The target is the large ribosomal subunit protein uL4 from Bacillota, or a portion of it. Its site is a largely hydrophobic surface of helices and strands, bordered by charged side chains and loops.

Target sequence: MSSKVKSSEIIVLDQLQMAAPKTKEFAAILNNLKVDRKALVVTAAYEENVALSARNIPGVKFVVAEGINVLDVMVYDKLIITKDAVQKVEEVFA

Starting binder, a nanobody: QVQLQESGGGLVQAGGSLRLSCAKSGRIFDYLSTGWFRQAPGKEREFVAAISATSGRTNYADSVKGRFTILRDKGMNTAYLQMNSLEPEDTAVYYCAAGLGARGTRGLYKFWGQGTQVTVSS

Folding the sequences together gives this model.
Amino acid sequence: MSSKVKSSEIIVLDQLQMAAPKTKEFAAILNNLKVDRKALVVTAAYEENVALSARNIPGVKFVVAEGINVLDVMVYDKLIITKDAVQKVEEVFA
Amino acid sequence: QVQLQESGGGLVQAGGSLRLSCAKSGRIFDYLSTGWFRQAPGKEREFVAAISATSGRTNYADSVKGRFTILRDKGMNTAYLQMNSLEPEDTAVYYCAAGLGARGTRGLYKFWGQGTQVTVSS
Repeated sequence: MSSKVKSSEIIVLDQLQMAAPKTKEFAAILNNLKVDRKALVVTAAYEENVALSARNIPGVKFVVAEGINVLDVMVYDKLIITKDAVQKVEEVFA
Repeated sequence: QVQLQESGGGLVQAGGSLRLSCAKSGRIFDYLSTGWFRQAPGKEREFVAAISATSGRTNYADSVKGRFTILRDKGMNTAYLQMNSLEPEDTAVYYCAAGLGARGTRGLYKFWGQGTQVTVSS
């Protein structure tokens, strides 16, 4: 019997872009994705508006795919990652 | 709901062969590497084999290299582990997993099956 009722999740998005840094709007996006636990947000390239929006939300960390590491993946319960970023992460963890 | 389901385990004599299957339900698995891990009683779960989602590159634990082959069926969302020249030391519960990269790092695999028992008798 597994000691774990629910596995950590990965959510893949086609894209994640914001016209301006808006923490409330980003929090609403996370709520719509059913993100209710610690989340790691990963994009293929640096997205300033996403980074600025995420930094003020407790339990949310933003990283660029090339800067991803194993510890962050293990510590955060949810991974929110763009399709382009998945391809780069595959190279990082080859 | 079950997202990964292993099948094909069983009892086999040493020197024999067995093919495990991993059915993957959900489009998320189109983006993720597939791996096989195993756990013998009293031991830690260990990496066996993985295949990259993007390149098809494979990686194998030294203990199974040359004997095991990981395969995938593009059209059926299914991965396989062909196990040849089985030894009693291969006895374990085998888990299908999906995650980030074919490196075989357990912490990068976020989706796990329930496991299927493989028993190799002498």

Every structure and binding outcome described here was computed, and none was measured. Numbering runs sequentially along each chain, without an antibody scheme.

At the start, the binder's first loop, CDR1, lay against target Ile10, Val12 and Lys83. CDR2 met target Gln87 and Glu90, while CDR3 covered target Val70, Val73, Leu79, Val89 and Phe93. Each mutant was made from, and compared with, the incumbent, the best design so far.

## Mutant 1: positions 28 and 31

With lysine in place of Ile28 and serine in place of Tyr31, the binder's predicted grip loosened. Isoleucine had rested on target Ile10 and Val12, and tyrosine on Val12 and Lys83, hydrogen-bonding to the latter. Both replacements only grazed the target, so the pair probably left this hydrophobic patch poorly covered.

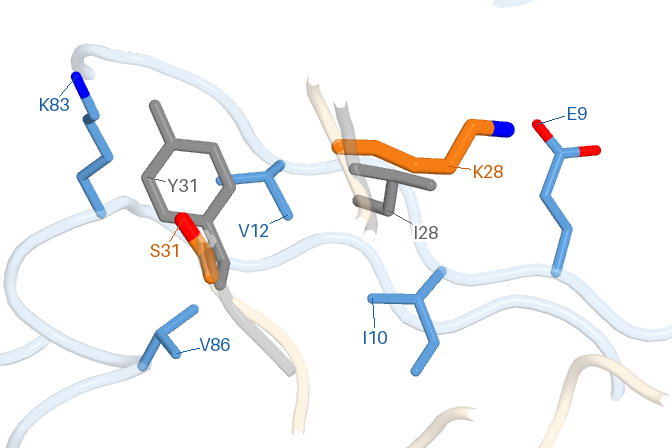
Lysine at 28 and serine at 31 near target Ile10, Val12 and Lys83, with old side chains gray, new ones orange and target residues blue. These views use one predicted model apiece and draw its polar contacts as dashes; the text goes by what most predictions agree on, which may be fewer bonds.

## Mutant 2: positions 107 and 108

Asparagine in place of Gly107 with valine in place of Leu108 was classed, by prediction, as strongly affinity-reducing. Leucine had reached target Val70, Val73 and Phe93, while glycine skimmed Val73 and Met74. No reliable pose emerged, so crowding at 107 and insufficient reach at 108 remained guesses.

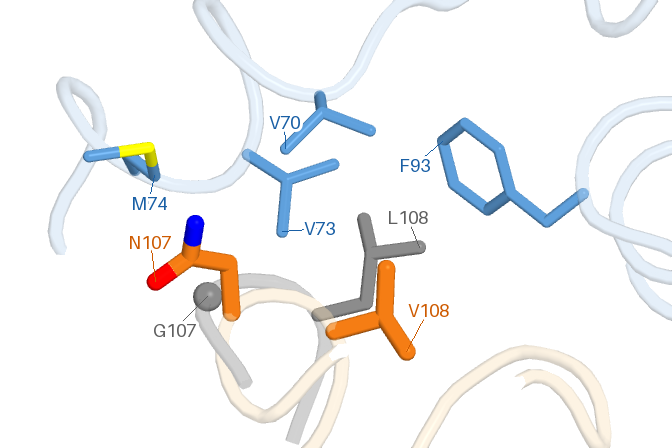
Asparagine at 107 and valine at 108, with target Val70, Val73, Met74 and Phe93.

## Mutant 3: positions 28 and 104

The expected effect of threonine in place of Ile28 and proline in place of Gly104 was much weaker binding. The smaller, more polar threonine kept target Val12 but lost Ile10. Position 104 made no lasting contact before or after, though proline may have strained CDR3 by restricting its backbone.

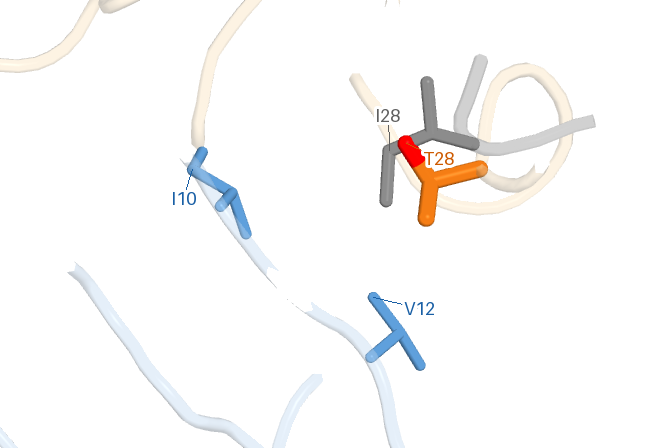
Threonine in place of Ile28, beside target Ile10 and Val12.

## Mutant 4: positions 52 and 110

Incorporating glycine in place of Ser52 and arginine in place of Lys110 was predicted to boost affinity. Lysine had hydrogen-bonded to the backbone of target Val73. Arginine, whose broad tip carries several donors, also reached the backbones of Tyr76 and Asp77.

Glycine gave up serine's hydrogen bond to target Glu90, and binder Ser33 and Gly101 lost theirs too. In exchange, binder Ala53 and Thr54 bonded to that glutamate through their backbones, with the threonine hydroxyl joining in. Removing a side chain may have let CDR2 settle around the carboxylate. Both swaps were carried forward in the new incumbent.

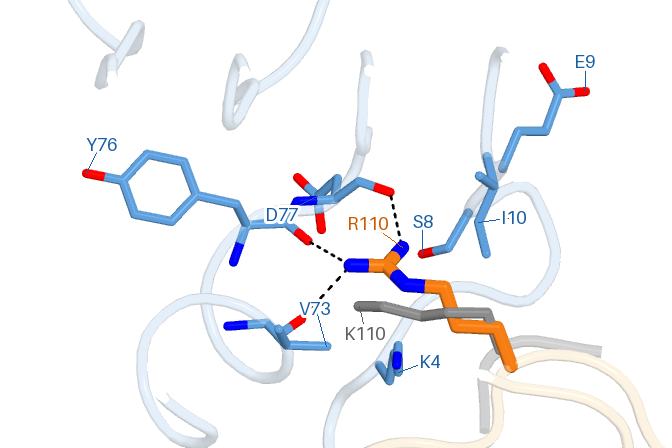
Arginine in place of Lys110, near target Ile10, Val73, Tyr76 and Asp77.

## Mutant 5: positions 54 and 108

Modelling serine in place of Thr54 and isoleucine in place of Leu108 suggested better binding. Serine kept the backbone bond to target Glu90 without the side-chain bond. Isoleucine held target Val70 and Phe93 but released Val73, and binder Ala102 gained a backbone-to-backbone hydrogen bond with Phe93. The differently branched side chain may have seated CDR3 better. This mutant, with both swaps, became the incumbent.

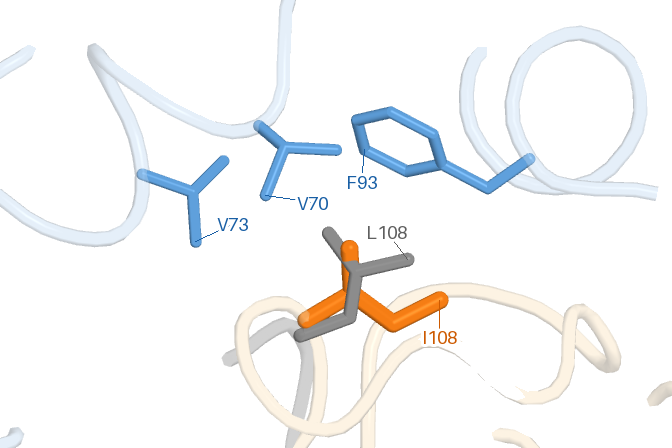
Isoleucine in place of Leu108, with target Val70, Val73 and Phe93.

## Mutant 6: positions 57 and 108

With phenylalanine in place of Arg57 and valine in place of Ile108, the modelled grip loosened greatly. Phenylalanine found target Ala94, where arginine had made no stable contact. However, the shorter valine lost target Val70, as did binder Thr105, and binder Ala102 lost its bond to Phe93. A new peripheral contact apparently could not offset a less well seated CDR3.

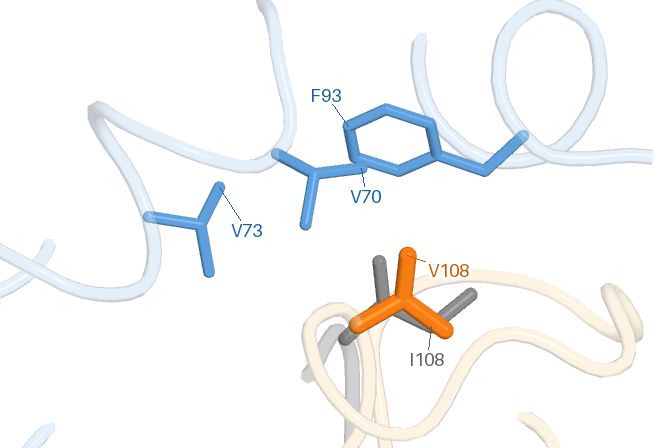
Valine in place of Ile108, with target Val70, Val73 and Phe93.

## Mutant 7: positions 54 and 100

Arginine in place of Ser54 with isoleucine in place of Leu100 was computed to be affinity-reducing. Arginine kept the backbone bond to target Glu90 and added packing against Val86, Gln87 and Glu90. Isoleucine touched target Val73, Leu79, Val89 and Phe93, just as leucine had. These contacts did not explain the decline.

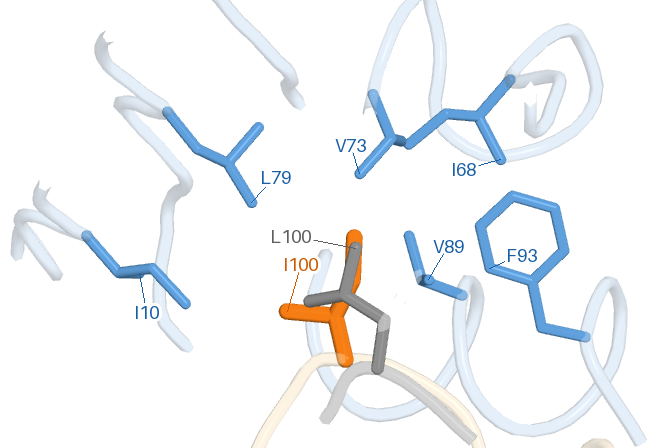
Isoleucine in place of Leu100, among target Val73, Leu79, Val89 and Phe93.

## Mutant 8: positions 52 and 59

The predicted effect of lysine in place of Gly52 and valine in place of Asn59 was much weaker binding. Lysine lay against target Glu90, and valine lost a faint contact with target Ala94. Binder Ser33 and Ser54 gained bonds to Glu90, but binder Ser55 lost the backbone and side-chain bonds it had made there, and the Ala102 bond to target Phe93 disappeared. Despite its complementary charge, lysine probably crowded the loop around the glutamate.

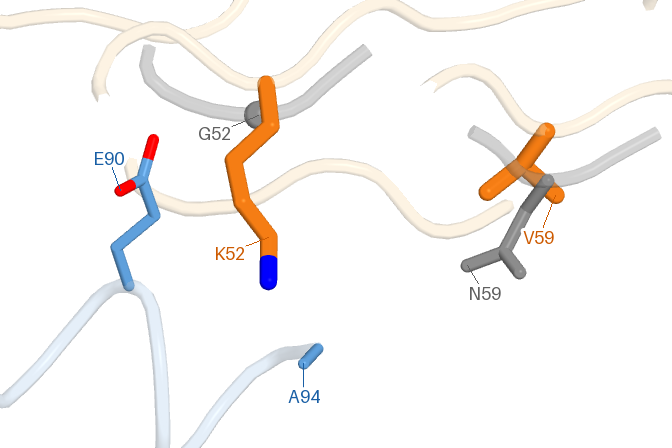
Lysine at 52 and valine at 59, with target Glu90 and Ala94.

## Mutant 9: positions 31 and 103

Incorporating isoleucine in place of Tyr31 and histidine in place of Arg103 was expected to reduce affinity sharply. Isoleucine touched target Val12 and Val86 but lost tyrosine's packing and hydrogen bond with Lys83. Histidine stayed against target Phe93 without arginine's bonds to the Val92 and Phe93 backbones. Packing alone seemed a poor substitute for those polar links.

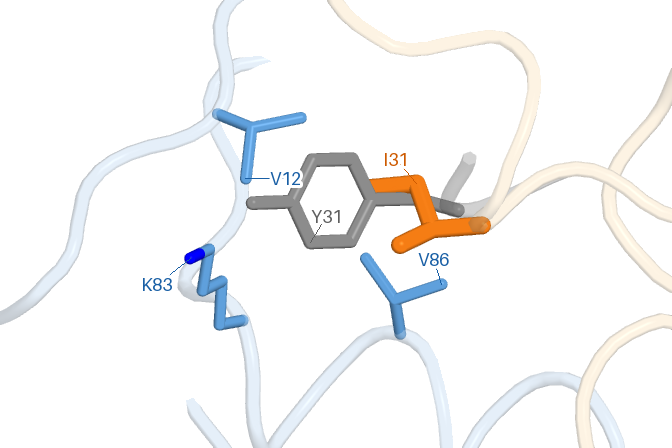
Isoleucine in place of Tyr31, near target Val12, Lys83 and Val86.

## Mutant 10: positions 100 and 103

Modelling tryptophan in place of Leu100 and valine in place of Arg103 suggested far poorer binding. The mutant could not be placed with confidence. Tryptophan may have been too bulky for leucine's hydrophobic pocket, and valine's side chain could not replace arginine's bond to the target Val92 backbone.

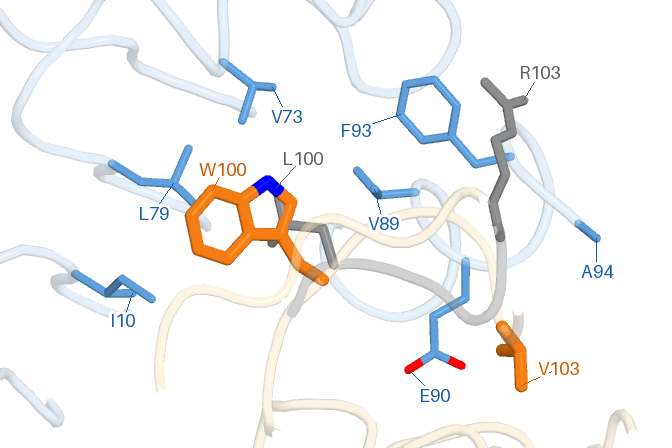
Tryptophan at 100 and valine at 103, with target Val73, Leu79, Val89 and Phe93.

## Mutant 11: positions 53 and 108

With tyrosine in place of Ala53 and leucine in place of Ile108, the computed grip loosened. Tyrosine preserved the backbone bond to target Glu90, and its ring added no contact. Leucine regained target Val73, but binder Ala102 lost its bond to Phe93, hinting that this bond was worth more than the extra packing.

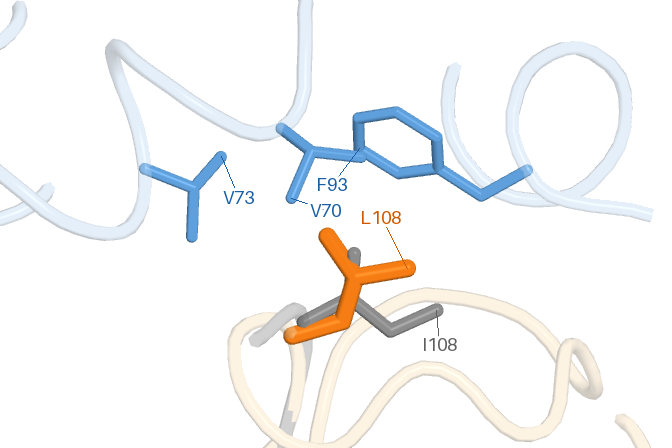
Leucine in place of Ile108, with target Val70, Val73 and Phe93.

## Mutant 12: positions 28 and 110

Phenylalanine in place of Ile28 with asparagine in place of Arg110 was predicted to be roughly affinity-neutral. Asparagine lost arginine's bonds to the target backbone, while phenylalanine kept target Ile10 and Val12 and added Ile11. Binder Gln1 also engaged target Glu9 and Ile10, although binder Tyr31 and Ala102 lost hydrogen bonds. Gains along the strand may have balanced the losses, and the incumbent stayed.

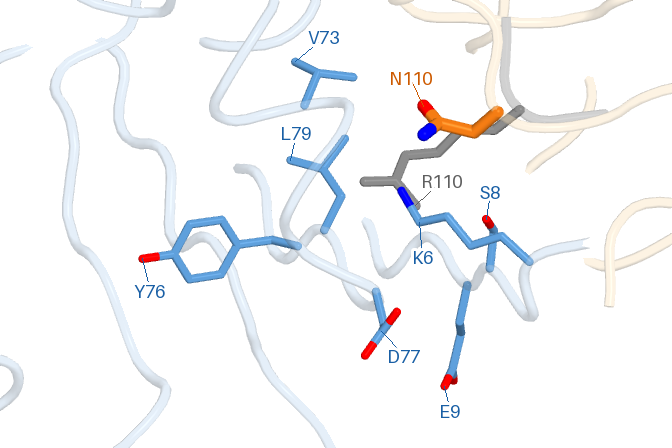
Asparagine in place of Arg110, near target Lys6, Ser8, Val73, Tyr76 and Asp77.

## Mutant 13: positions 28 and 100

The expected effect of threonine in place of Ile28 and glycine in place of Leu100 was far weaker binding. No dependable pose was found. Glycine removed the side chain that had filled the target's pocket, and threonine offered less hydrophobic surface to target Ile10 and Val12, plausibly undermining both patches.

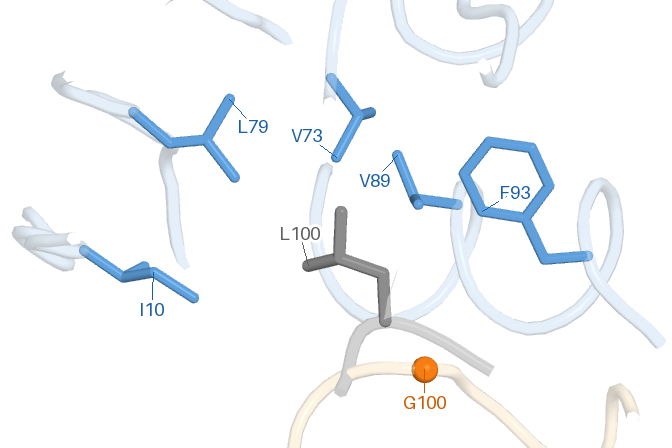
Glycine in place of Leu100, with the mutant laid onto the incumbent's pose beside target Val73, Leu79, Val89 and Phe93.

## Mutant 14: positions 53 and 100

Incorporating asparagine in place of both Ala53 and Leu100 was predicted to reduce affinity greatly. The binder adopted a different pose, in which position 53 lost target Glu90 and Asn100 left the pocket to touch target Ile11 and bond to the Val12 backbone. Asparagine approaches leucine in size, but its amide is costly to bury without partners, which may explain the move.

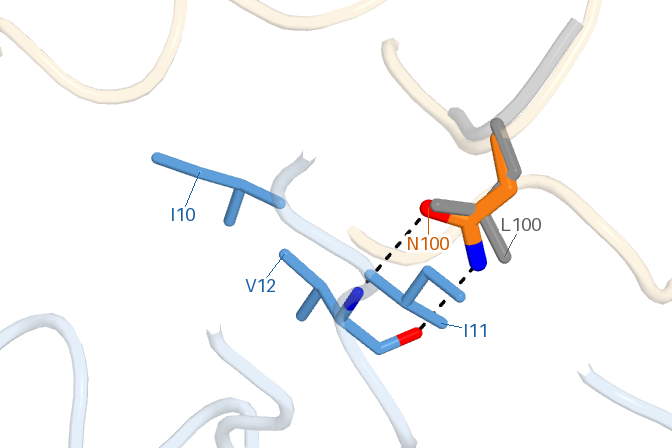
Asparagine in place of Leu100, with the old binder laid onto the new pose beside target Ile10, Ile11 and Val12.

## Mutant 15: positions 28 and 54

Modelling threonine in place of both Ile28 and Ser54 suggested poorer binding. Thr54 added contact with target Gln87 and a side-chain bond to Glu90, but Thr28 only brushed target Ile10 and Val12. Lost hydrophobic cover was the likelier cause, consistent with the earlier polar swaps at 28.

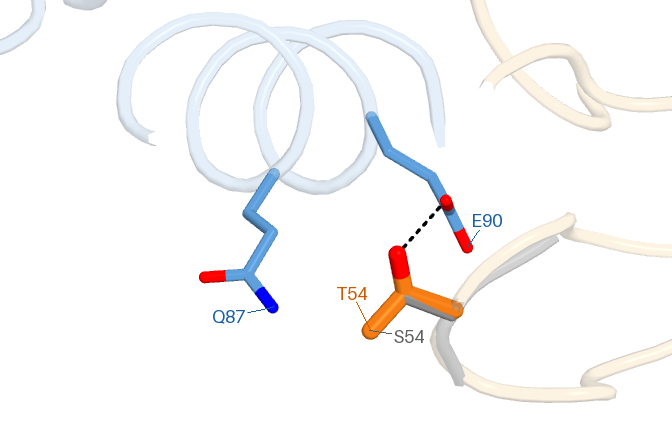
Threonine in place of Ser54, beside target Gln87 and Glu90.

## Mutant 16: positions 31 and 52

With leucine in place of Tyr31 and proline in place of Gly52, the predicted grip loosened drastically. There was no trustworthy pose to inspect. Leucine lacked a hydroxyl for target Lys83, and proline may have distorted the turn around target Glu90.

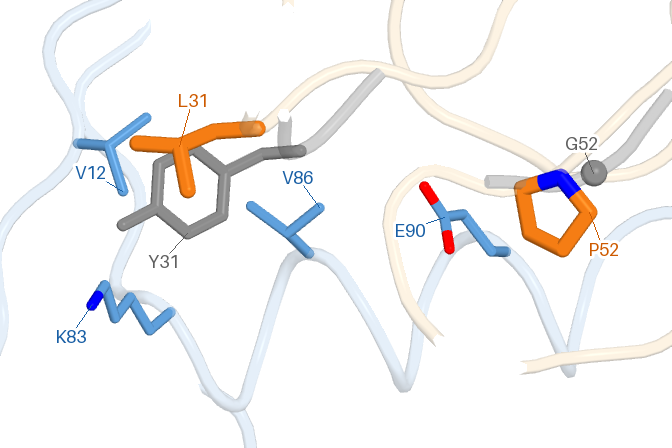
Leucine at 31 and proline at 52, with target Val12, Lys83, Val86 and Glu90.

## Mutant 17: positions 54 and 110

Threonine in place of Ser54 with lysine in place of Arg110 was computed to be about affinity-neutral. Threonine added a side-chain bond to target Glu90. Lysine kept the packing and the bonds to the target Val73 and Tyr76 backbones, losing only Asp77. The incumbent stayed. Since both swaps restored starting residues at little net cost, Gly52 and Ile108 together probably carried much of the earlier gain.

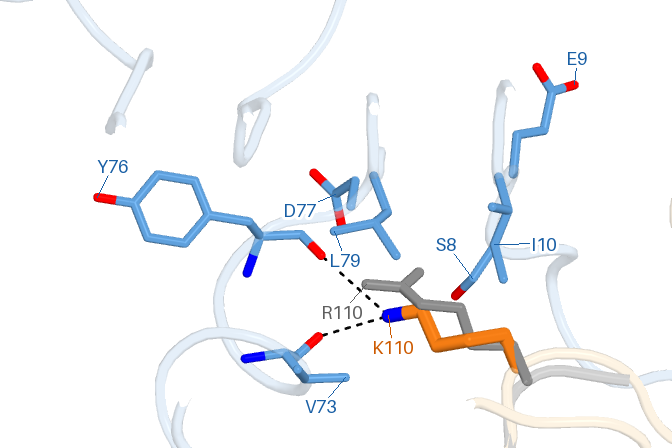
Lysine in place of Arg110, near target Ile10, Val73, Tyr76 and Asp77.

## Mutant 18: positions 53 and 108

The modelled effect of serine in place of Ala53 and leucine in place of Ile108 was weaker binding. Serine kept the backbone bond to target Glu90. Leucine again recovered target Val73 while binder Ala102 lost its bond to Phe93. Seeing this with both serine and tyrosine at 53 pointed toward leucine as the cause, though it was never swapped alone.

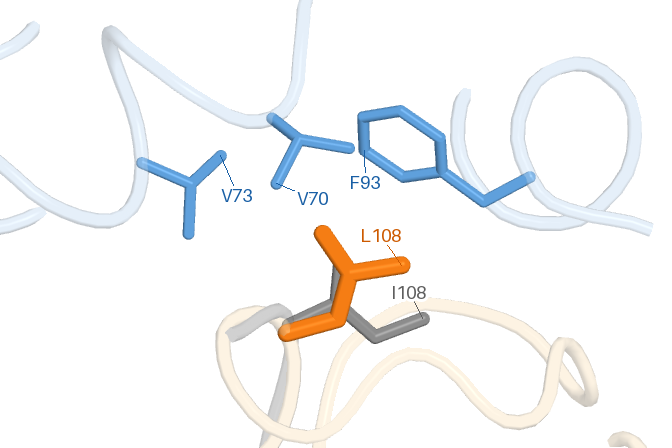
Leucine in place of Ile108, beside target Val70, Val73 and Phe93.

## Mutant 19: positions 100 and 103

Modelling phenylalanine in place of Leu100 and proline in place of Arg103 suggested much poorer binding. The pose was too uncertain to read. The ring may have overfilled the pocket, while proline lacked the hydrogen-bond donors that arginine had offered near target Val92 and Phe93.

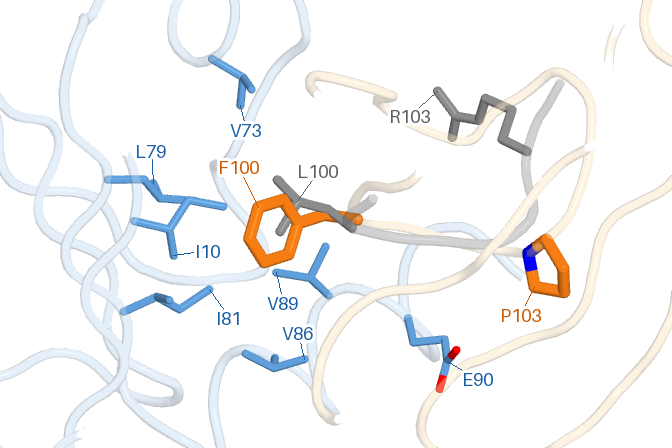
Phenylalanine at 100 and proline at 103, with target Val73, Leu79, Val89 and Glu90.

## The final design and what the target wants

The best design overall was mutant 5, with a confidently modelled interface and far better predicted binding than the start. It carried glycine in place of Ser52, serine in place of Thr54, isoleucine in place of Leu108 and arginine in place of Lys110.

Final sequence: QVQLQESGGGLVQAGGSLRLSCAKSGRIFDYLSTGWFRQAPGKEREFVAAIGASSGRTNYADSVKGRFTILRDKGMNTAYLQMNSLEPEDTAVYYCAAGLGARGTRGIYRFWGQGTQVTVSS

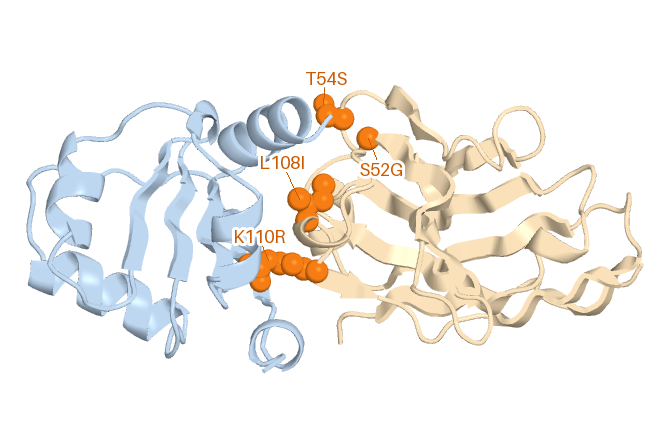
The whole final complex, with the target pale blue, the binder pale orange and side chains that differ from the start as orange spheres.

Because swaps came in pairs, preferences at single positions remained inferences. The predictions favored leucine at binder position 100, among target Val73, Leu79, Val89 and Phe93, and isoleucine at 108, against target Val70 and Phe93. They also favored a sizeable hydrophobic residue at 28, over target Ile10 and Val12, and tyrosine at 31, reaching target Lys83.

Around that core, they favored hydrogen bonds involving backbone atoms. Glycine at 52, followed by small residues at 53 to 55, suited target Glu90. Binder Ala102 and Arg103 held the target backbone around Phe93, and arginine or lysine at 110 reached it around Val73 and Tyr76.

The predictions disfavored mutants with aromatic, polar or absent side chains at 100, and even one with isoleucine there. They likewise argued against polar residues at 28, lysine or proline at 52, valine or leucine at 108, and giving up binder Tyr31 or Arg103.